User: How can a small helical binder grip a site that mixes exposed aromatic rings, charged side chains and backbone groups needing hydrogen bonds?

The target is an N-acetyltransferase from Bacillaceae, possibly one domain of it: MAEIIHGQNKFYVRDTENSPKAEITYKKDSEGNLIVDHTFVSDELRGQGIAGQLVEKVVGYAKQEGVKLTPECSYAKKYIEKNNLL

The starting minibinder has 65 residues: SLLREFLAGFDYLVRQGASLETIEAFTDEFAKRMSSPDDIDIVWQIYGEYEYAARQEAARRLANQ

Modelled complex:
Amino acid sequence: MAEIIHGQNKFYVRDTENSPKAEITYKKDSEGNLIVDHTFVSDELRGQGIAGQLVEKVVGYAKQEGVKLTPECSYAKKYIEKNNLL
Amino acid sequence: SLLREFLAGFDYLVRQGASLETIEAFTDEFAKRMSSPDDIDIVWQIYGEYEYAARQEAARRLANQ
Repeated sequence: MAEIIHGQNKFYVRDTENSPKAEITYKKDSEGNLIVDHTFVSDELRGQGIAGQLVEKVVGYAKQEGVKLTPECSYAKKYIEKNNLL
Repeated sequence: SLLREFLAGFDYLVRQGASLETIEAFTDEFAKRMSSPDDIDIVWQIYGEYEYAARQEAARRLANQ
């Protein structure tokens, strides 16, 4: 069951887009390229691999759209480097 | 546990006003010693929240100049 939802400049988990239990957010530049600025996972969801899944979602989205992705948040940057996702 | 030690040291460094660079290096040192992928993930998430808050504060100050 897919629990990750594509919101407005984010992917998030439960319950609402404005108060999620986990999310990864990005900004778009003038060409539509993504700049990932925050990865958040609440205490109740930690230890389940959700932060990594969120990074994978936004990376997959950038590839699907044919745009570049720049990780500015340290979590996403380190996860992408470790797993060679770009 | 290493996670409990990390949390105590992280809190100490934050309270002492350590730089982001210092706190990141501290986090990296603990992550390298951990064998649990979940614990490694947790310490980087904790650092990442602190980093984000610091960036938001810096951006707010610049906008108010």

Model: It has to cover the rings while giving polar groups partners to replace the water they lose. All structures and outcomes here are computed from models of the interface, not measured.

User: The first round makes the binder substitutions D41E/E49R. What happens?

Model: Both sit in binder helix 3, where D41 hydrogen-bonds to and lies against target Y75, and E49 does likewise with target H38. The pair ranks far lower than the start, with no reliable placement on the target. Lengthening one acid and reversing the other's charge may disrupt these bonds.

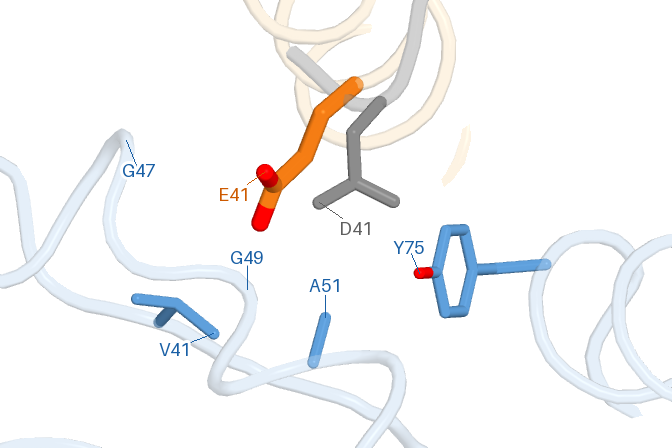
D41E is shown near target V41, A51 and Y75, with the old side chain gray, the new one orange and target residues blue. Throughout, dashed lines are the polar contacts of just the one model drawn; some don't hold up in repeat predictions, and the text doesn't count them.

User: What about Y47T/E51F?

Model: On helix 3, Y47 rests against target S74, while E51 hydrogen-bonds to that serine's side chain and backbone. Computed binding goes down, and the pose becomes uncertain. Phenylalanine cannot supply those bonds, and threonine may be too short to reach.

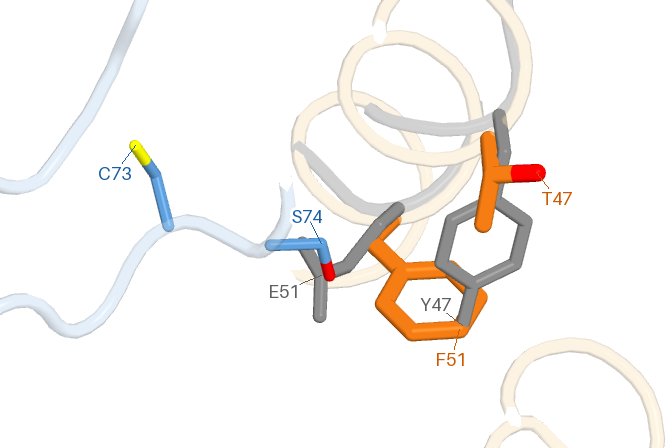
Y47T/E51F is shown beside target C73 and S74.

User: And D41E/E51K?

Model: These binder acids hydrogen-bond to target Y75 and S74, respectively. The calculation strongly disfavors the change and leaves the new contacts unresolved. Lysine cannot accept hydrogen bonds as glutamate does, though D41E may also contribute.

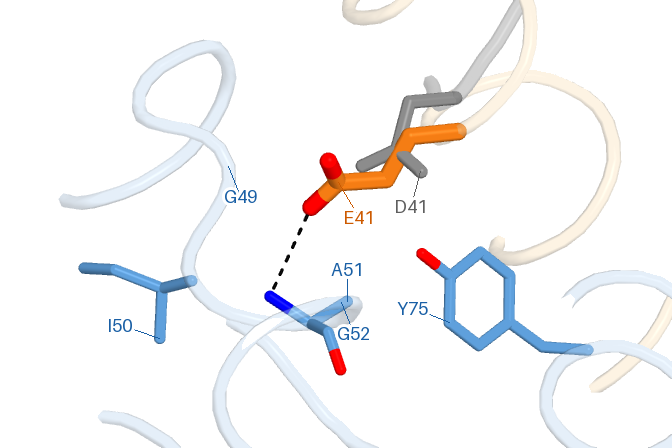
D41E appears near target I50, A51 and Y75.

User: How does E24I/Q45L fare?

Model: E24, on helix 2, forms a salt bridge with target K78, and Q45, on helix 3, nestles among target V41, A51 and Y75. The variant comes out far behind in the prediction, without a dependable pose. Isoleucine removes the charge, and branched leucine may fit poorly despite its largely nonpolar neighbors.

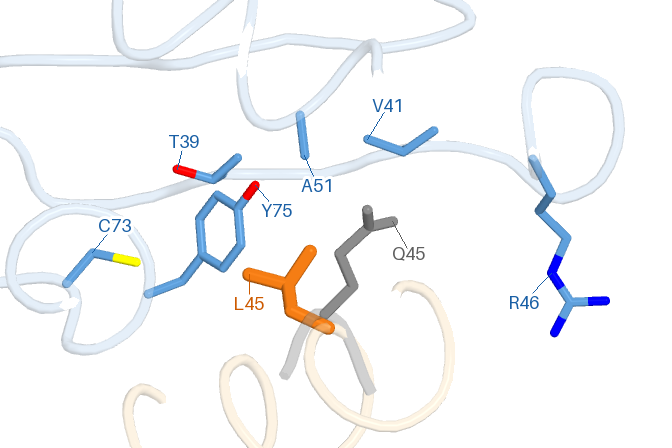
Q45L is drawn among target V41, A51 and Y75.

User: What does Q45N/E49R do?

Model: It alters the glutamine beside target V41, A51 and Y75 and the glutamate bonded to target H38. Predicted binding weakens sharply, and the binder's position is unclear. Asparagine may lack reach, while arginine may be a poor partner for the histidine.

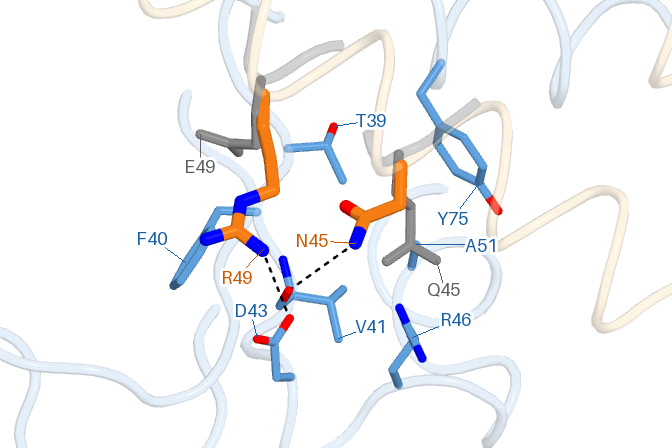
Q45N/E49R is shown with target F40, V41, A51 and Y75.

User: And Y52T/R55E, farther along helix 3?

Model: Y52 leans on target H38, and R55 hydrogen-bonds to the backbone of target E72. This design ranks far lower, with no trustworthy arrangement. Plausibly it suffers from losing both a broad ring and a hydrogen-bond donor.

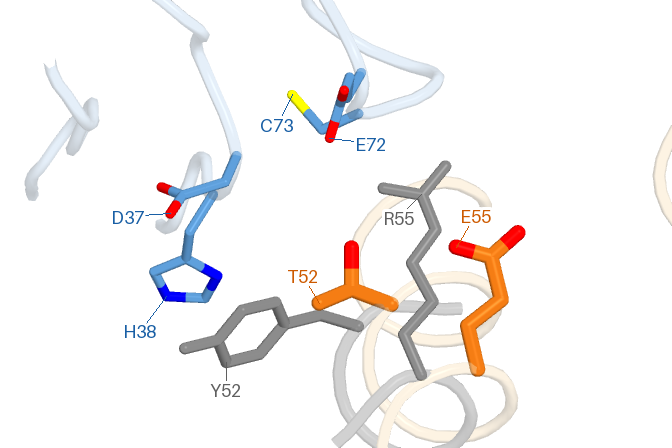
Y52T/R55E appears beside target D37, H38 and E72.

User: What follows from I42V/E49L?

Model: I42, on helix 3, only grazes target R46, whereas E49 bonds to target H38. Computed binding drops steeply, and the docking is uncertain. Losing the polar partner for the histidine is a likely cause, though it is not isolated.

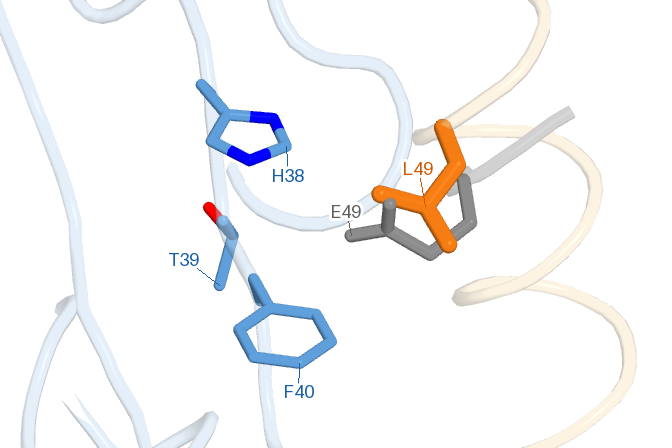
E49L is drawn near target H38, T39 and F40.

User: How about D41L/W44L/Y52N?

Model: D41 bonds to target Y75, W44 on the same helix covers target Y75 and K78, and Y52 meets target H38. The trio is heavily disfavored by the calculation, which yields no firm pose. Removing two rings and a hydrogen bond probably strips away too much interface.

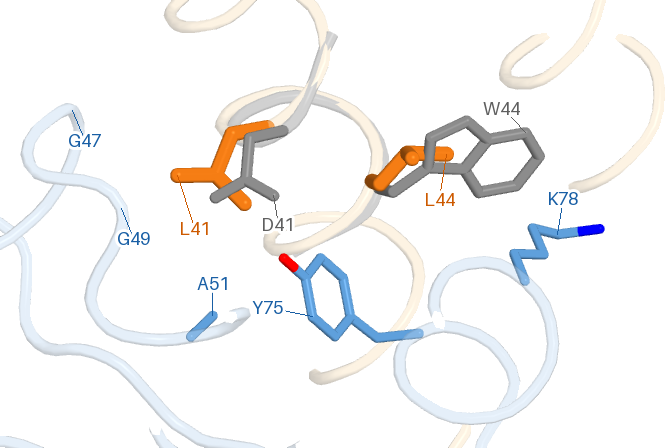
D41L and W44L are overlaid on the earlier design's pose near target Y75 and K78.

User: What about I42F/E49V?

Model: Again, I42 skims target R46 and E49 bonds to target H38. The variant ranks lower, so the start remains the current lead. The new contacts cannot be trusted, but valine's inability to hydrogen-bond through its side chain may matter.

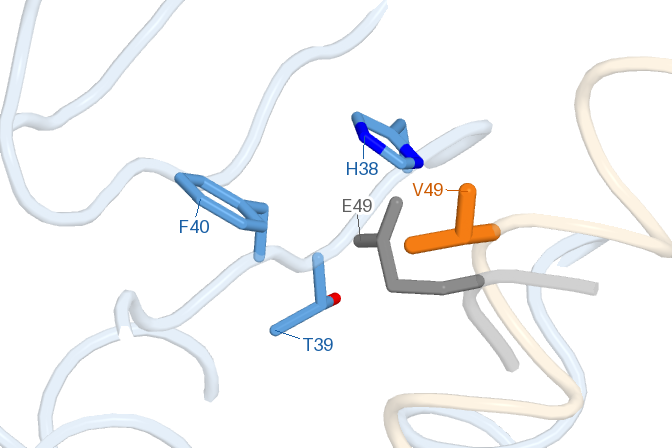
E49V is shown beside target H38, T39 and F40.

User: What happens with F30M/Y52W?

Model: F30, on helix 2, has no persistent target contact, and Y52 lies against target H38. The pair comes out ahead in the prediction and becomes the current lead. W52 spans target D37 and H38 and hydrogen-bonds to the latter, while M30 stays off the interface. Binder D28 takes over the bridge to target K78 from E24, and binder D38 slips away from target G47. The larger indole ring probably helps, although F30M could contribute indirectly.

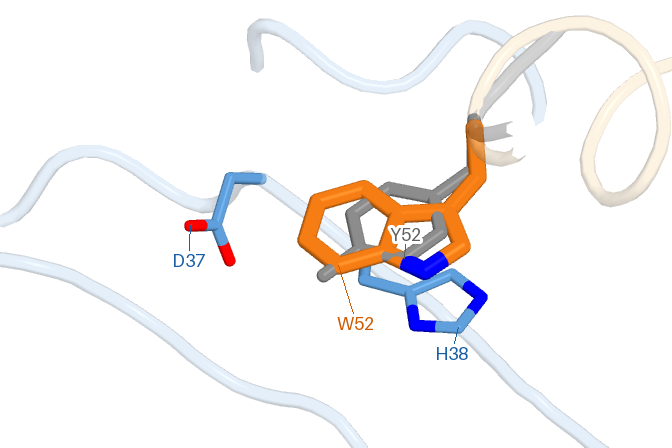
Y52W appears with target D37 and H38.

User: And E49K/E51V on that lead?

Model: E49 bonds to target H38 and now also touches target F40, while E51 bonds to target S74. Computed binding falls greatly, with no settled pose. Neither new side chain accepts hydrogen bonds, which may undo both attachments.

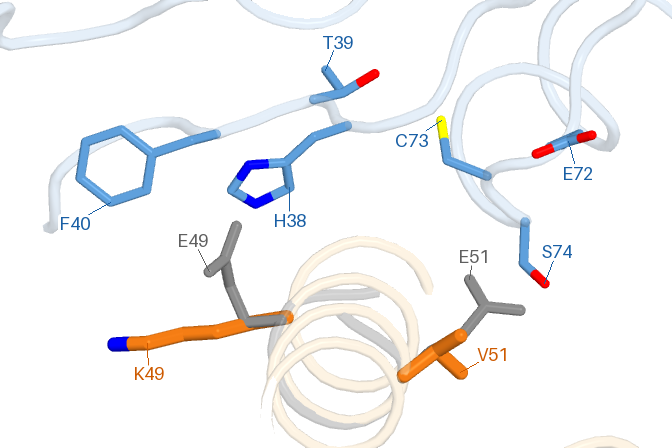
E49K/E51V is overlaid on the earlier design's pose near target H38, F40 and S74.

User: How does D28E/Y47V do?

Model: D28, on helix 2, pairs with target K78, and Y47 rests on target S74. The design ranks lower than the current lead. E28 keeps the salt bridge, but V47 hardly reaches the serine. Binder E24 gains a hydrogen bond to target S74, and binder R55 switches from the backbone of target E72 to that of D37. Binder Q45 and E49 lose contact with target A51 and F40, respectively. Removing the tyrosine ring may let the helix shift.

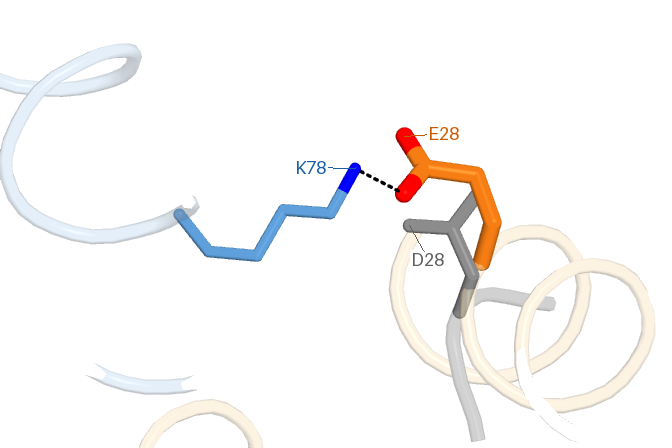
D28E is drawn beside target K78.

User: What about D28E/D38R/V43A?

Model: D28 bridges to target K78. On helix 3, D38 only brushes target G47, and V43 has no lasting target contact. The calculation favors this set, and all three carry forward. E28 retains the bridge, R38 settles against target G47, and A43 stays out of contact, while binder E49 loses target F40. Arginine's reach toward that loop may help, but no substitution can be credited alone.

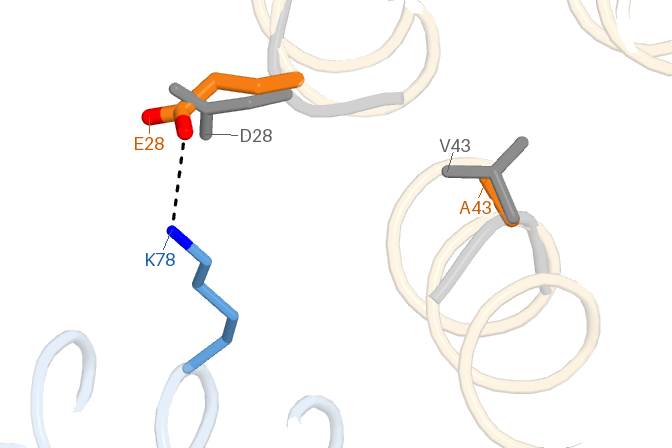
D28E and V43A are shown with target K78.

User: And E24V/R38Y/W52R?

Model: E24 lightly touches target S74 and K78, R38 meets target G47, and W52 covers target D37 and H38. The variant lands far behind in the prediction and cannot be placed reliably. Trading the rigid indole for a flexible cation is one plausible cause.

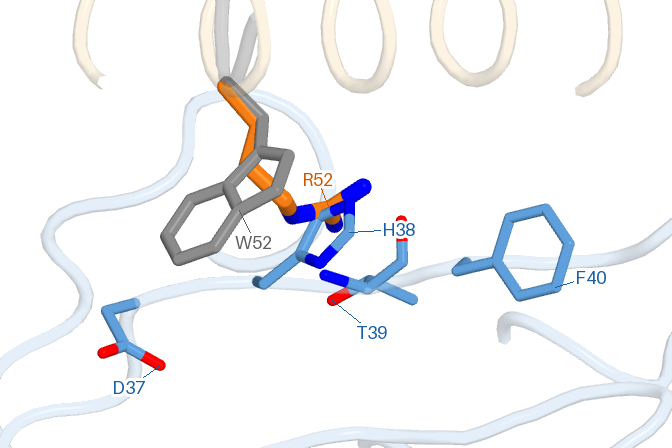
W52R is overlaid on the earlier design's pose near target D37 and H38.

User: What does E24L/Q45M/E51Q give?

Model: E24 grazes target S74 and K78, Q45 sits against target Y75, and E51 bonds to target S74. The set is predicted to weaken binding greatly, and its geometry is unresolved. Glutamine may not reproduce the carboxylate's bonds, or methionine may suit position 45 poorly.

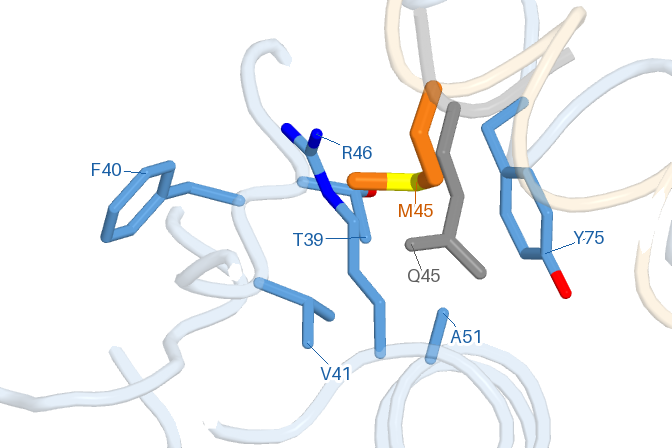
Q45M appears among target V41, A51 and Y75.

User: How about G48A/L62A?

Model: Neither helix 3 residue consistently touches the target. Computed binding goes up, and both substitutions join the current lead. A48 now presses against target Y75, while A62 remains out of contact. The added methyl probably fills a small gap, and alanine favors a helix more than glycine does, though L62A's share is unknown.

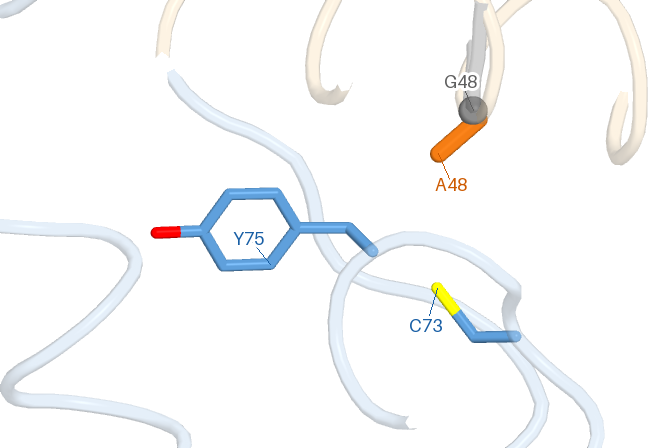
G48A is drawn beside target C73 and Y75.

User: And a round with E28D/D41R?

Model: E28 pairs with target K78, and D41 bonds to target Y75. This variant ranks far lower, without a credible pose. Aspartate at binder position 28 makes the bridge in an earlier lead, so the bulky, oppositely charged R41 is the likelier cause.

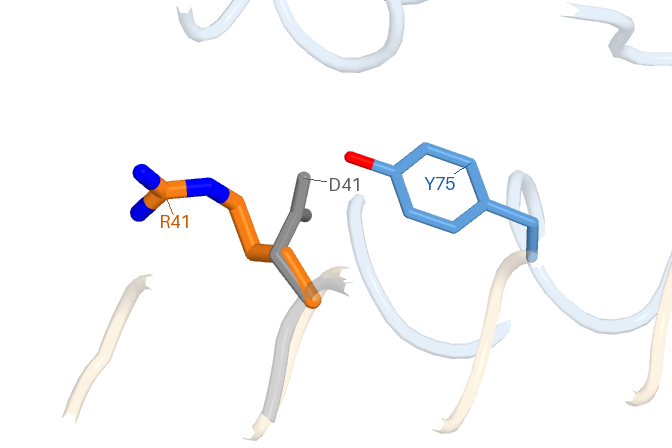
D41R is overlaid on the earlier design's pose near target Y75.

User: Which design is best overall?

Model: The one carrying D28E/F30M/D38R/V43A/G48A/Y52W/L62A ranks far higher than the start and has a confidently predicted interface.

Its sequence is: SLLREFLAGFDYLVRQGASLETIEAFTEEMAKRMSSPRDIDIAWQIYAEYEWAARQEAARRAANQ

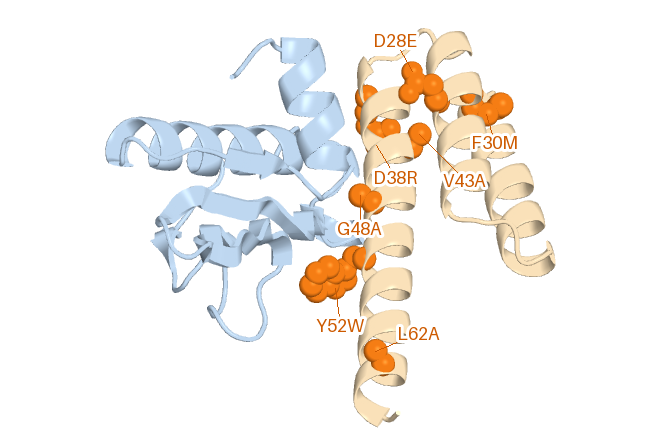
The final complex shows the target in pale blue and the binder in pale orange, with side chains that differ from the start as orange spheres.

User: So what does this target want from a binder?

Model: The predictions favor a helix 3 face with three hydrogen-bonding acids: D41 for target Y75, E49 for target H38 and E51 for target S74. Binder rings surround them, with W44 on target Y75 and K78, Y47 on target S74, and W52 on target D37 and H38. Binder Q45 and the small A48 fit against target Y75.

At the edges, the models favor an acid at binder position 28 for target K78, a long R38 reaching target G47, I42 against target R46, and R55 donating a hydrogen bond to the backbone of target E72.

They disfavor designs that replace the three acids, remove the interface rings or exchange Q45. Because the substitutions come in groups, these preferences for individual positions remain inferences.